The binder covers a surface of a DUF1653 domain-containing protein from Bacillota in which aromatic side chains on strands and loops lie among lysines and arginines. It is an 88-residue minibinder that meets this surface mainly through an acidic loop and its fourth helix.

Target sequence: MERTVVNNAFYRHFKGGIYKVLFCAQRAEDESIVVVYEPQYAKGTYWTRDLEEFLSEVDHEKYPNISQKYRFEKI

Starting binder: SIIEELKKAYEARDYKKFSKIFQKLQEARKAVNPEAFNDGDDDDDSSSSSSSSLSSEALEMKSALKKFTEEEWIKVIIMNDELSELQQ

In silico complex, binder last:
Amino acid sequence: MERTVVNNAFYRHFKGGIYKVLFCAQRAEDESIVVVYEPQYAKGTYWTRDLEEFLSEVDHEKYPNISQKYRFEKI
Amino acid sequence: SIIEELKKAYEARDYKKFSKIFQKLQEARKAVNPEAFNDGDDDDDSSSSSSSSLSSEALEMKSALKKFTEEEWIKVIIMNDELSELQQ
């Protein structure tokens, strides 16, 4: 069972920011998959992160008070 | 209330009015929780929030933020996204 992102869906970052995932794309240099997303506090800007990083879990040793399991969770 | 003003602006599809209020709420949220305005792990020293020299409007918005549930705030974000898409 593999996790993936849902296009055009909103995600909550564990620090409280809300982001809209648009779609995945491939980096031309190595064809790695990136998530293209838009911070809702800065609409009109688009960020990328590797898909595996976007789907990764919160580091609870660094953030022991964070209850959210994944760094981004779908709303 | 601020929630009622946002709702009226949304129903009228008045993005200019909606986004003005929305931006001020985002400024107040950034003063309370600046970490929410990036998705990075830790480029911060986390020693302080933003300055306490907020405008009087920002202070009113900070007080209004206490009346928002997370569900209400998420709905406001979705409304803003919808209205901004109509502007394009």

At the outset, D39 in the binder's loop sits among target H13, Y37, W47 and F72 and pairs with target R49, while helix 4 lies across target F10, I18, K20 and K43. All structures here are modeled, and the changes in binding estimated from them have not been tested by experiment. Each mutant is made from and compared with the template, the best binder so far.

With D41N+I78M+D81N, predicted binding is weaker, and the starting design remains the template. The amide at binder position 41 loses the salt bridge to target R71, and that at 81 exchanges salt bridges to target K20 and K43 for a hydrogen bond to K43. Methionine at 78 still touches target F10. Lost charge pairing is a plausible cause, though the mutations cannot be separated.

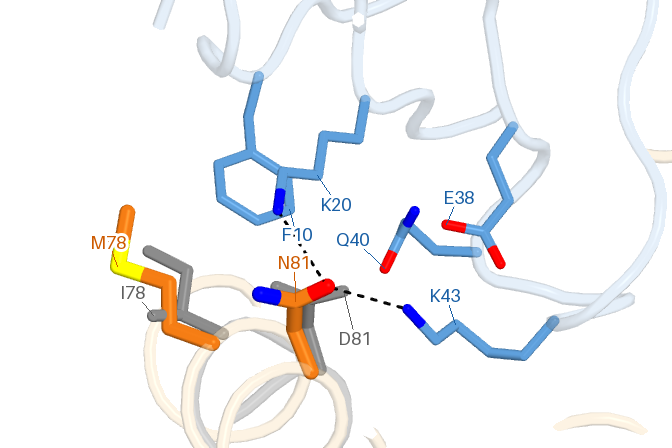
D81N and I78M are shown with old side chains in gray, new ones in orange, and target F10, K20, E38, Q40 and K43 in blue. Throughout, dashed lines are the polar contacts of just the one model drawn; a bond that most other predictions lack is treated as absent in the text.

For D44E+D81S+S84Y, computed binding goes up, and this mutant becomes the template. The tyrosine on helix 4 extends its contact from target K43 to G44. Binder S81 gives up the aspartate's salt bridges but hydrogen-bonds to target K43 and removes a negative charge near target E38, while binder E85 picks up a salt bridge to K43. In the binder's loop, N38 gains a hydrogen bond to target K15, and E44 has no lasting partner.

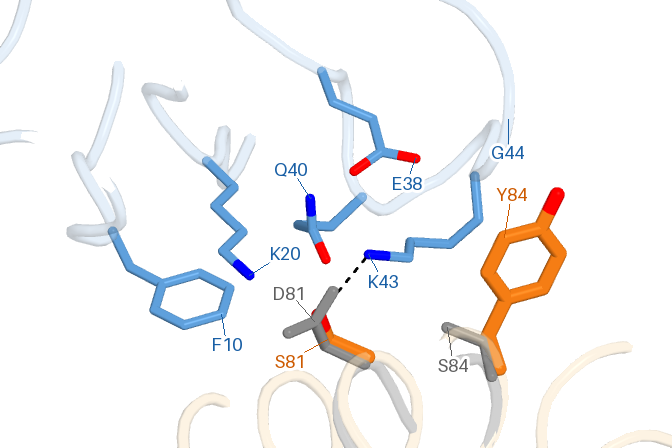
D81S and S84Y appear with target F10, K20, E38, K43 and G44.

E35G+D42E makes predicted binding stronger and is carried forward. Both loop positions loosen their contacts: binder G35 only grazes target K15, and E42 lacks the aspartate's salt bridge to K15 and backbone hydrogen bonds to target K62 and Y63. Binder E70 newly rests against target R12, but the contacts do not readily explain the gain.

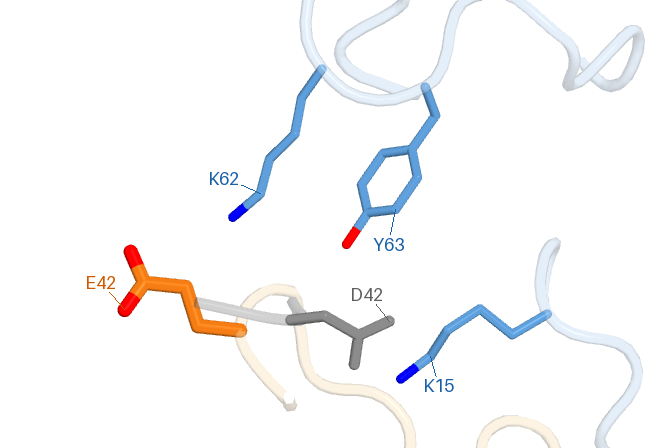
D42E is drawn with target K15, K62 and Y63.

The mutant G40P+S48A+E82V has much weaker predicted binding and is discarded. Binder P40 touches target H13, and its backbone bonds to target R71 in place of K15. Nearby, binder F37 and N38 lose hydrogen bonds to target Y41 and K15, respectively, and binder D41 pairs with target R49 but approaches the like-charged E53. Since binder positions 48 and 82 make no persistent contact, the likeliest cause is proline, whose rigid ring and missing backbone NH could reshape the loop.

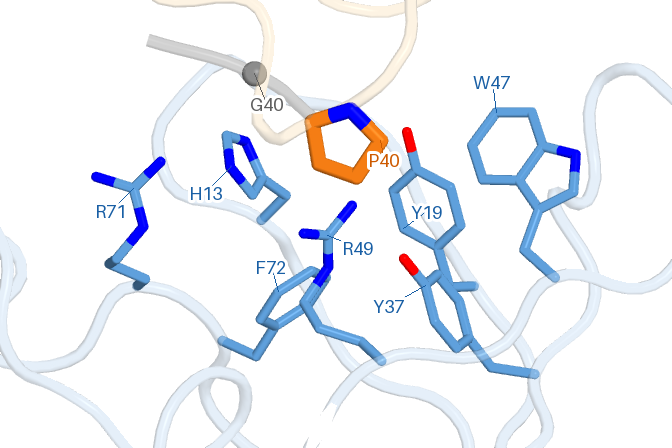
G40P is shown with target H13, W47, R49 and R71.

Q26L+S81Q+E85Y sends computed binding sharply down, so the template stands. Binder Y85 has no stable contact, whereas the glutamate paired with target K20 and K43. Binder Q81 touches target F10 and K20 and hydrogen-bonds to K43, and L26 on helix 2 stays against target Y41. Neither 81 nor 85 now offers the lysines a negative charge, which may account for the drop.

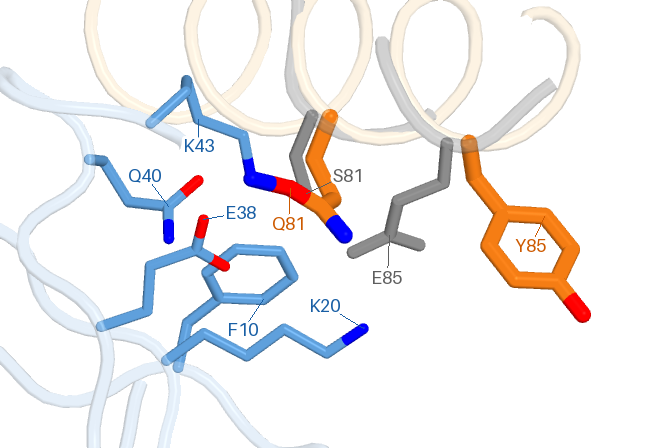
S81Q and E85Y appear with target F10, K20, E38 and K43.

With S47A+I77V+S81D, predicted binding is stronger, and all three mutations enter the template. The restored binder D81 pairs with target K20 and K43, although it again lies near target E38 and binder E85 loses its bridge to K43. The smaller V77 preserves contact with target I18 and Q40, and binder A47 has no regular partner. The aspartate may help, but serine also featured in an improved mutant, so its value may depend on its neighbors.

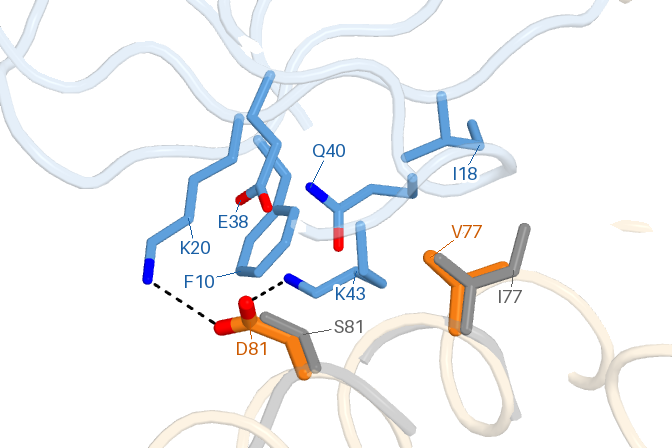
S81D and I77V are drawn with target F10, I18, K20, Q40 and K43.

Computed binding goes down steeply for E70N+Y84L, which is not kept. On helix 4, E70 lies against target R12 and forms a salt bridge with it, whereas the shorter, neutral asparagine loses touch. Binder L84 still meets target K43, but without an aromatic ring to lay along the lysine. Either loss could contribute.

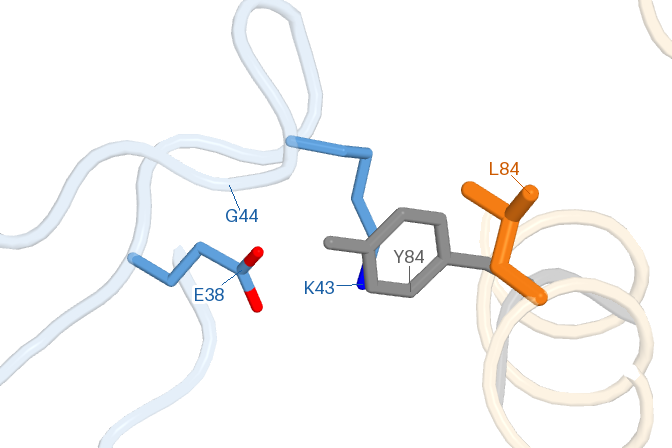
Y84L is shown with target E38, K43 and G44.

Q26Y+D39N+V77L gives much weaker predicted binding and is set aside. Although nearly the shape of aspartate, binder N39 loses the salt bridge to target R49 and the contacts with H13, Y37 and F72, leaving contact with W47 and a backbone bond to R49. Binder N38 also loses hydrogen bonds, which suggests that the charge at 39 helps seat the loop. Binder L77 no longer meets target Q40 and may add to the cost, while Y26 remains on target Y41.

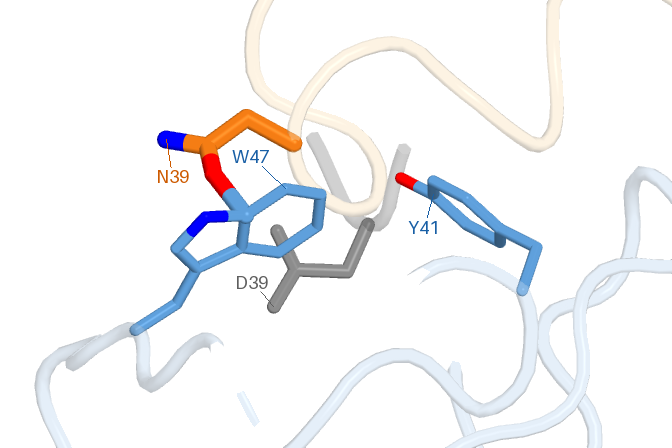
D39N appears with target Y41 and W47, the old binder overlaid on the new pose.

G40D+E44D+D45E leaves computed binding about level, and the template is retained. Binder D40 keeps the backbone bond to target K15 and adds a salt bridge to R49, binder D44 pairs with K15, and E45 finds no consistent partner. The added ion pairs bring no evident benefit, perhaps because they barely repay the cost of shedding water and ordering a flexible loop.

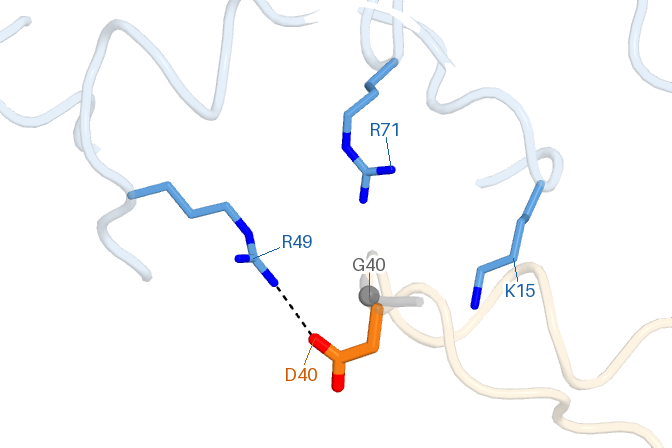
G40D is drawn with target K15, R49 and R71.

Predicted binding is far weaker with Q26L+D41E+Y84T, and the mutant is dropped. Binder E41 still touches target R71 and makes backbone bonds to K62 and Y63, but the salt bridge to R71 is gone, suggesting that the longer acid misplaces its charge. Binder N38 loses its bond to target K15. L26 and T84 keep their respective contacts with target Y41 and K43, yet either may share responsibility.

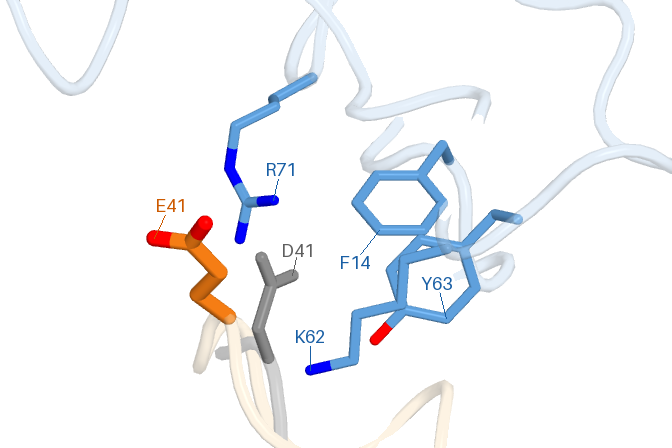
D41E is shown with target F14, K62, Y63 and R71.

For D39E+E70H+E85D, computed binding goes down, leaving the template in place. Binder E39 remains among the target's aromatic rings and paired with R49, though neighboring binder N38 loses its bonds to target K15 and Y41. Binder H70 only brushes target R12, while D85 maintains the bridge to target K20. The lost R12 pairing and a shifted loop are both reasonable explanations.

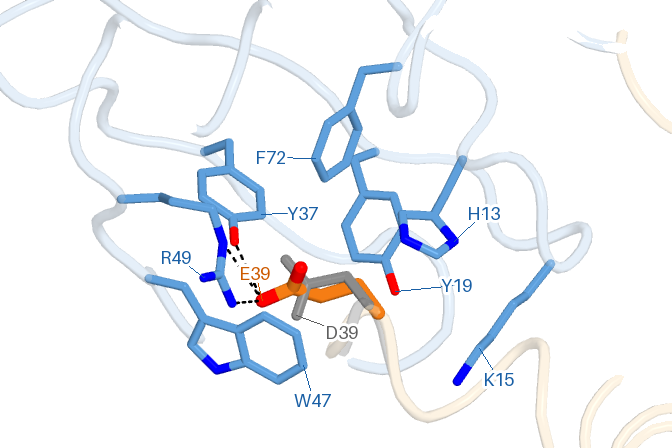
D39E appears with target H13, Y19, Y37, W47, R49 and F72.

N38P+G40P+S53E yields weaker predicted binding and is not adopted. Both prolines lie against target W47, but the hydrogen bonds from these positions to target K15 disappear, and binder D39 leaves target H13. Binder E44 now engages target H13, Y37 and R49, while E53 of the binder has no settled contact. The loop appears to rearrange, with another acid only partly compensating.

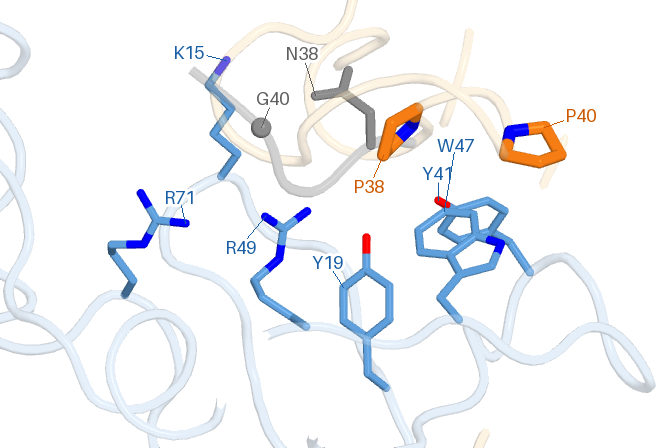
N38P and G40P are drawn with target K15, Y41, W47 and R49.

With N38A+D39K+D81S, computed binding goes down, and the template is unchanged. Binder K39 retains only target W47 as a partner, as might be expected of a positive charge at a site bordered by target R49. Binder A38 loses the bonds to target K15 and Y41. On helix 4, S81 surrenders its salt bridges and E85 again pairs with target K43; because that exchange was tolerated earlier, the loop mutations are the likelier cause.

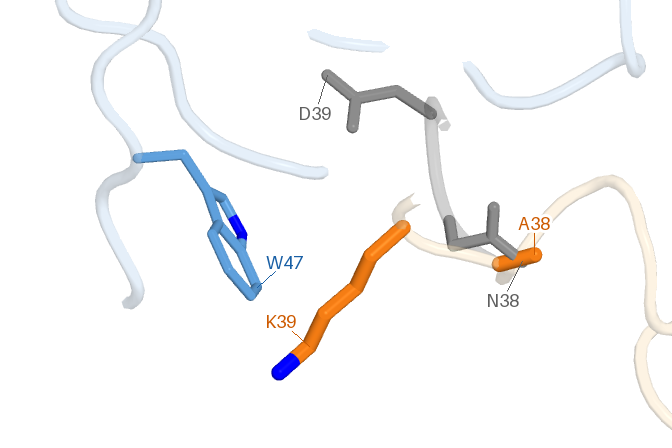
D39K and N38A are shown with target W47, the old binder superimposed on the new pose.

F37I+E42D+I74M makes predicted binding much weaker and is rejected. Binder I37 preserves the contacts with target Y41, D42 merely skims target K15 and Y63, and M74 reaches target I18 as well as I75. The loop gains backbone bonds to target G17 and Y19, but binder N38, D41 and E70 lose interactions with target K15, Y63 and R12, respectively. These mixed changes do not clearly explain so large a fall.

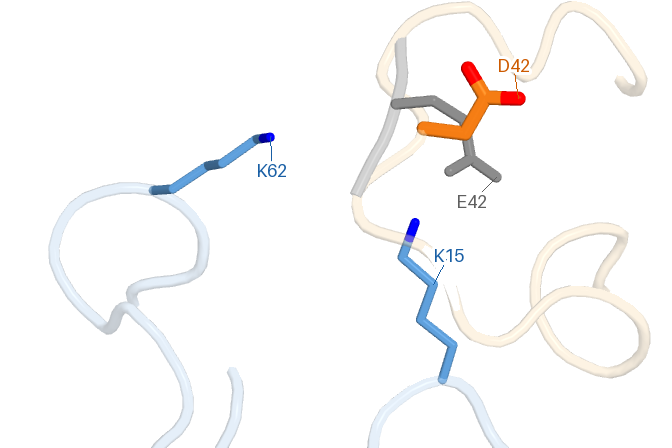
E42D appears with target K15 and K62.

The pair E42D+Y84S takes computed binding down and is not retained. Both mutations restore starting residues. Binder D42 recovers its salt bridge to target K15 and backbone bonds to K62 and Y63, while binder D41 slips off Y63 and S84 offers target K43 a smaller surface. The result supports binder E42, Y84 or both, without distinguishing them.

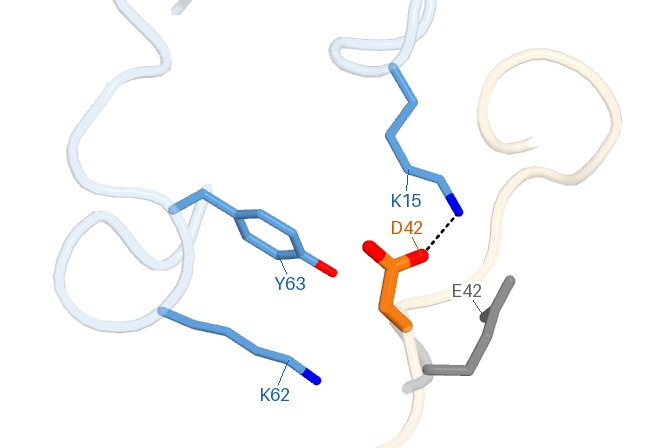
E42D is drawn with target K15, K62 and Y63.

For Q23Y+A36Y, predicted binding is weaker, and the template stays. Binder Y23 on helix 2 settles against target Y41, and Y36 in the loop spreads from target G16 to G17 and Y41. However, binder N33 and N38 lose hydrogen bonds to target K15 and Y41, respectively, and binder D41 leaves target Y63. The added bulk may displace the loop.

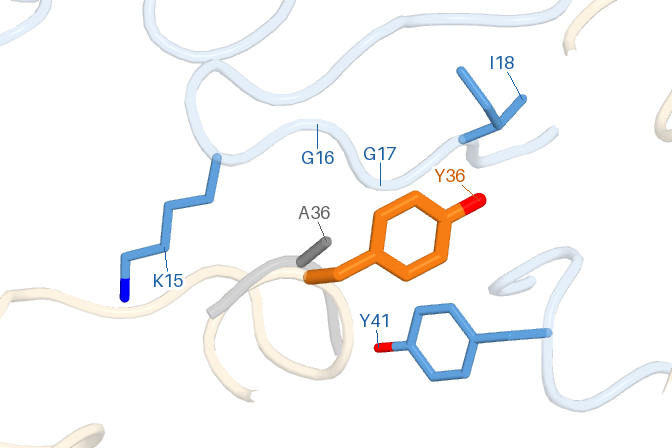
A36Y is shown with target K15, G16, G17, I18 and Y41.

The best design overall carries E35G+D42E+D44E+S47A+I77V+S84Y, with position 81 back at aspartate, and its predicted binding is far stronger than that of the start. Its interface is modeled with confidence.

Final binder: SIIEELKKAYEARDYKKFSKIFQKLQEARKAVNPGAFNDGDEDEDSASSSSSSLSSEALEMKSALKKFTEEEWIKVVIMNDELYELQQ

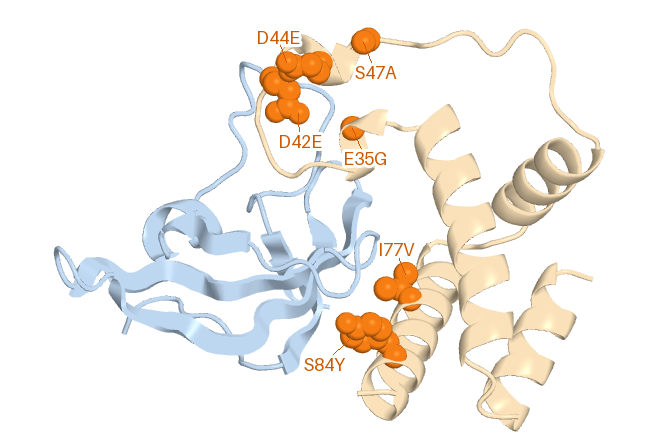
The final complex is shown with the target in pale blue, the binder in pale orange and side chains that differ from the start as orange spheres.

Against this target, the predictions favor well-placed acids on both the loop and helix 4, although every inference rests on mutations made in combination. In the binder's loop, they favor D39 among the aromatic rings beside target R49, the short acid D41 at target R71, and N38 hydrogen-bonded to target K15 and Y41. Binder F37 lies on target Y41, with small residues at 35, 36 and 40 and glutamate at 42. On helix 4, they favor E70 opposite target R12, aliphatic residues at 74, 77 and 78 over target I75, I18 and F10, tyrosine at 84 against target K43, and negative charge at 81 and 85, or at least 85, for target K20 and K43.

The predictions argue against neutralizing or reversing these charges, with serine at 81 a possible exception, and against lengthening binder D39 or D41, placing proline at 38 or 40, or crowding target Y41 with more large rings. Extra salt bridges or contact area do not by themselves raise computed binding, particularly when the loop's existing hydrogen bonds are lost in exchange.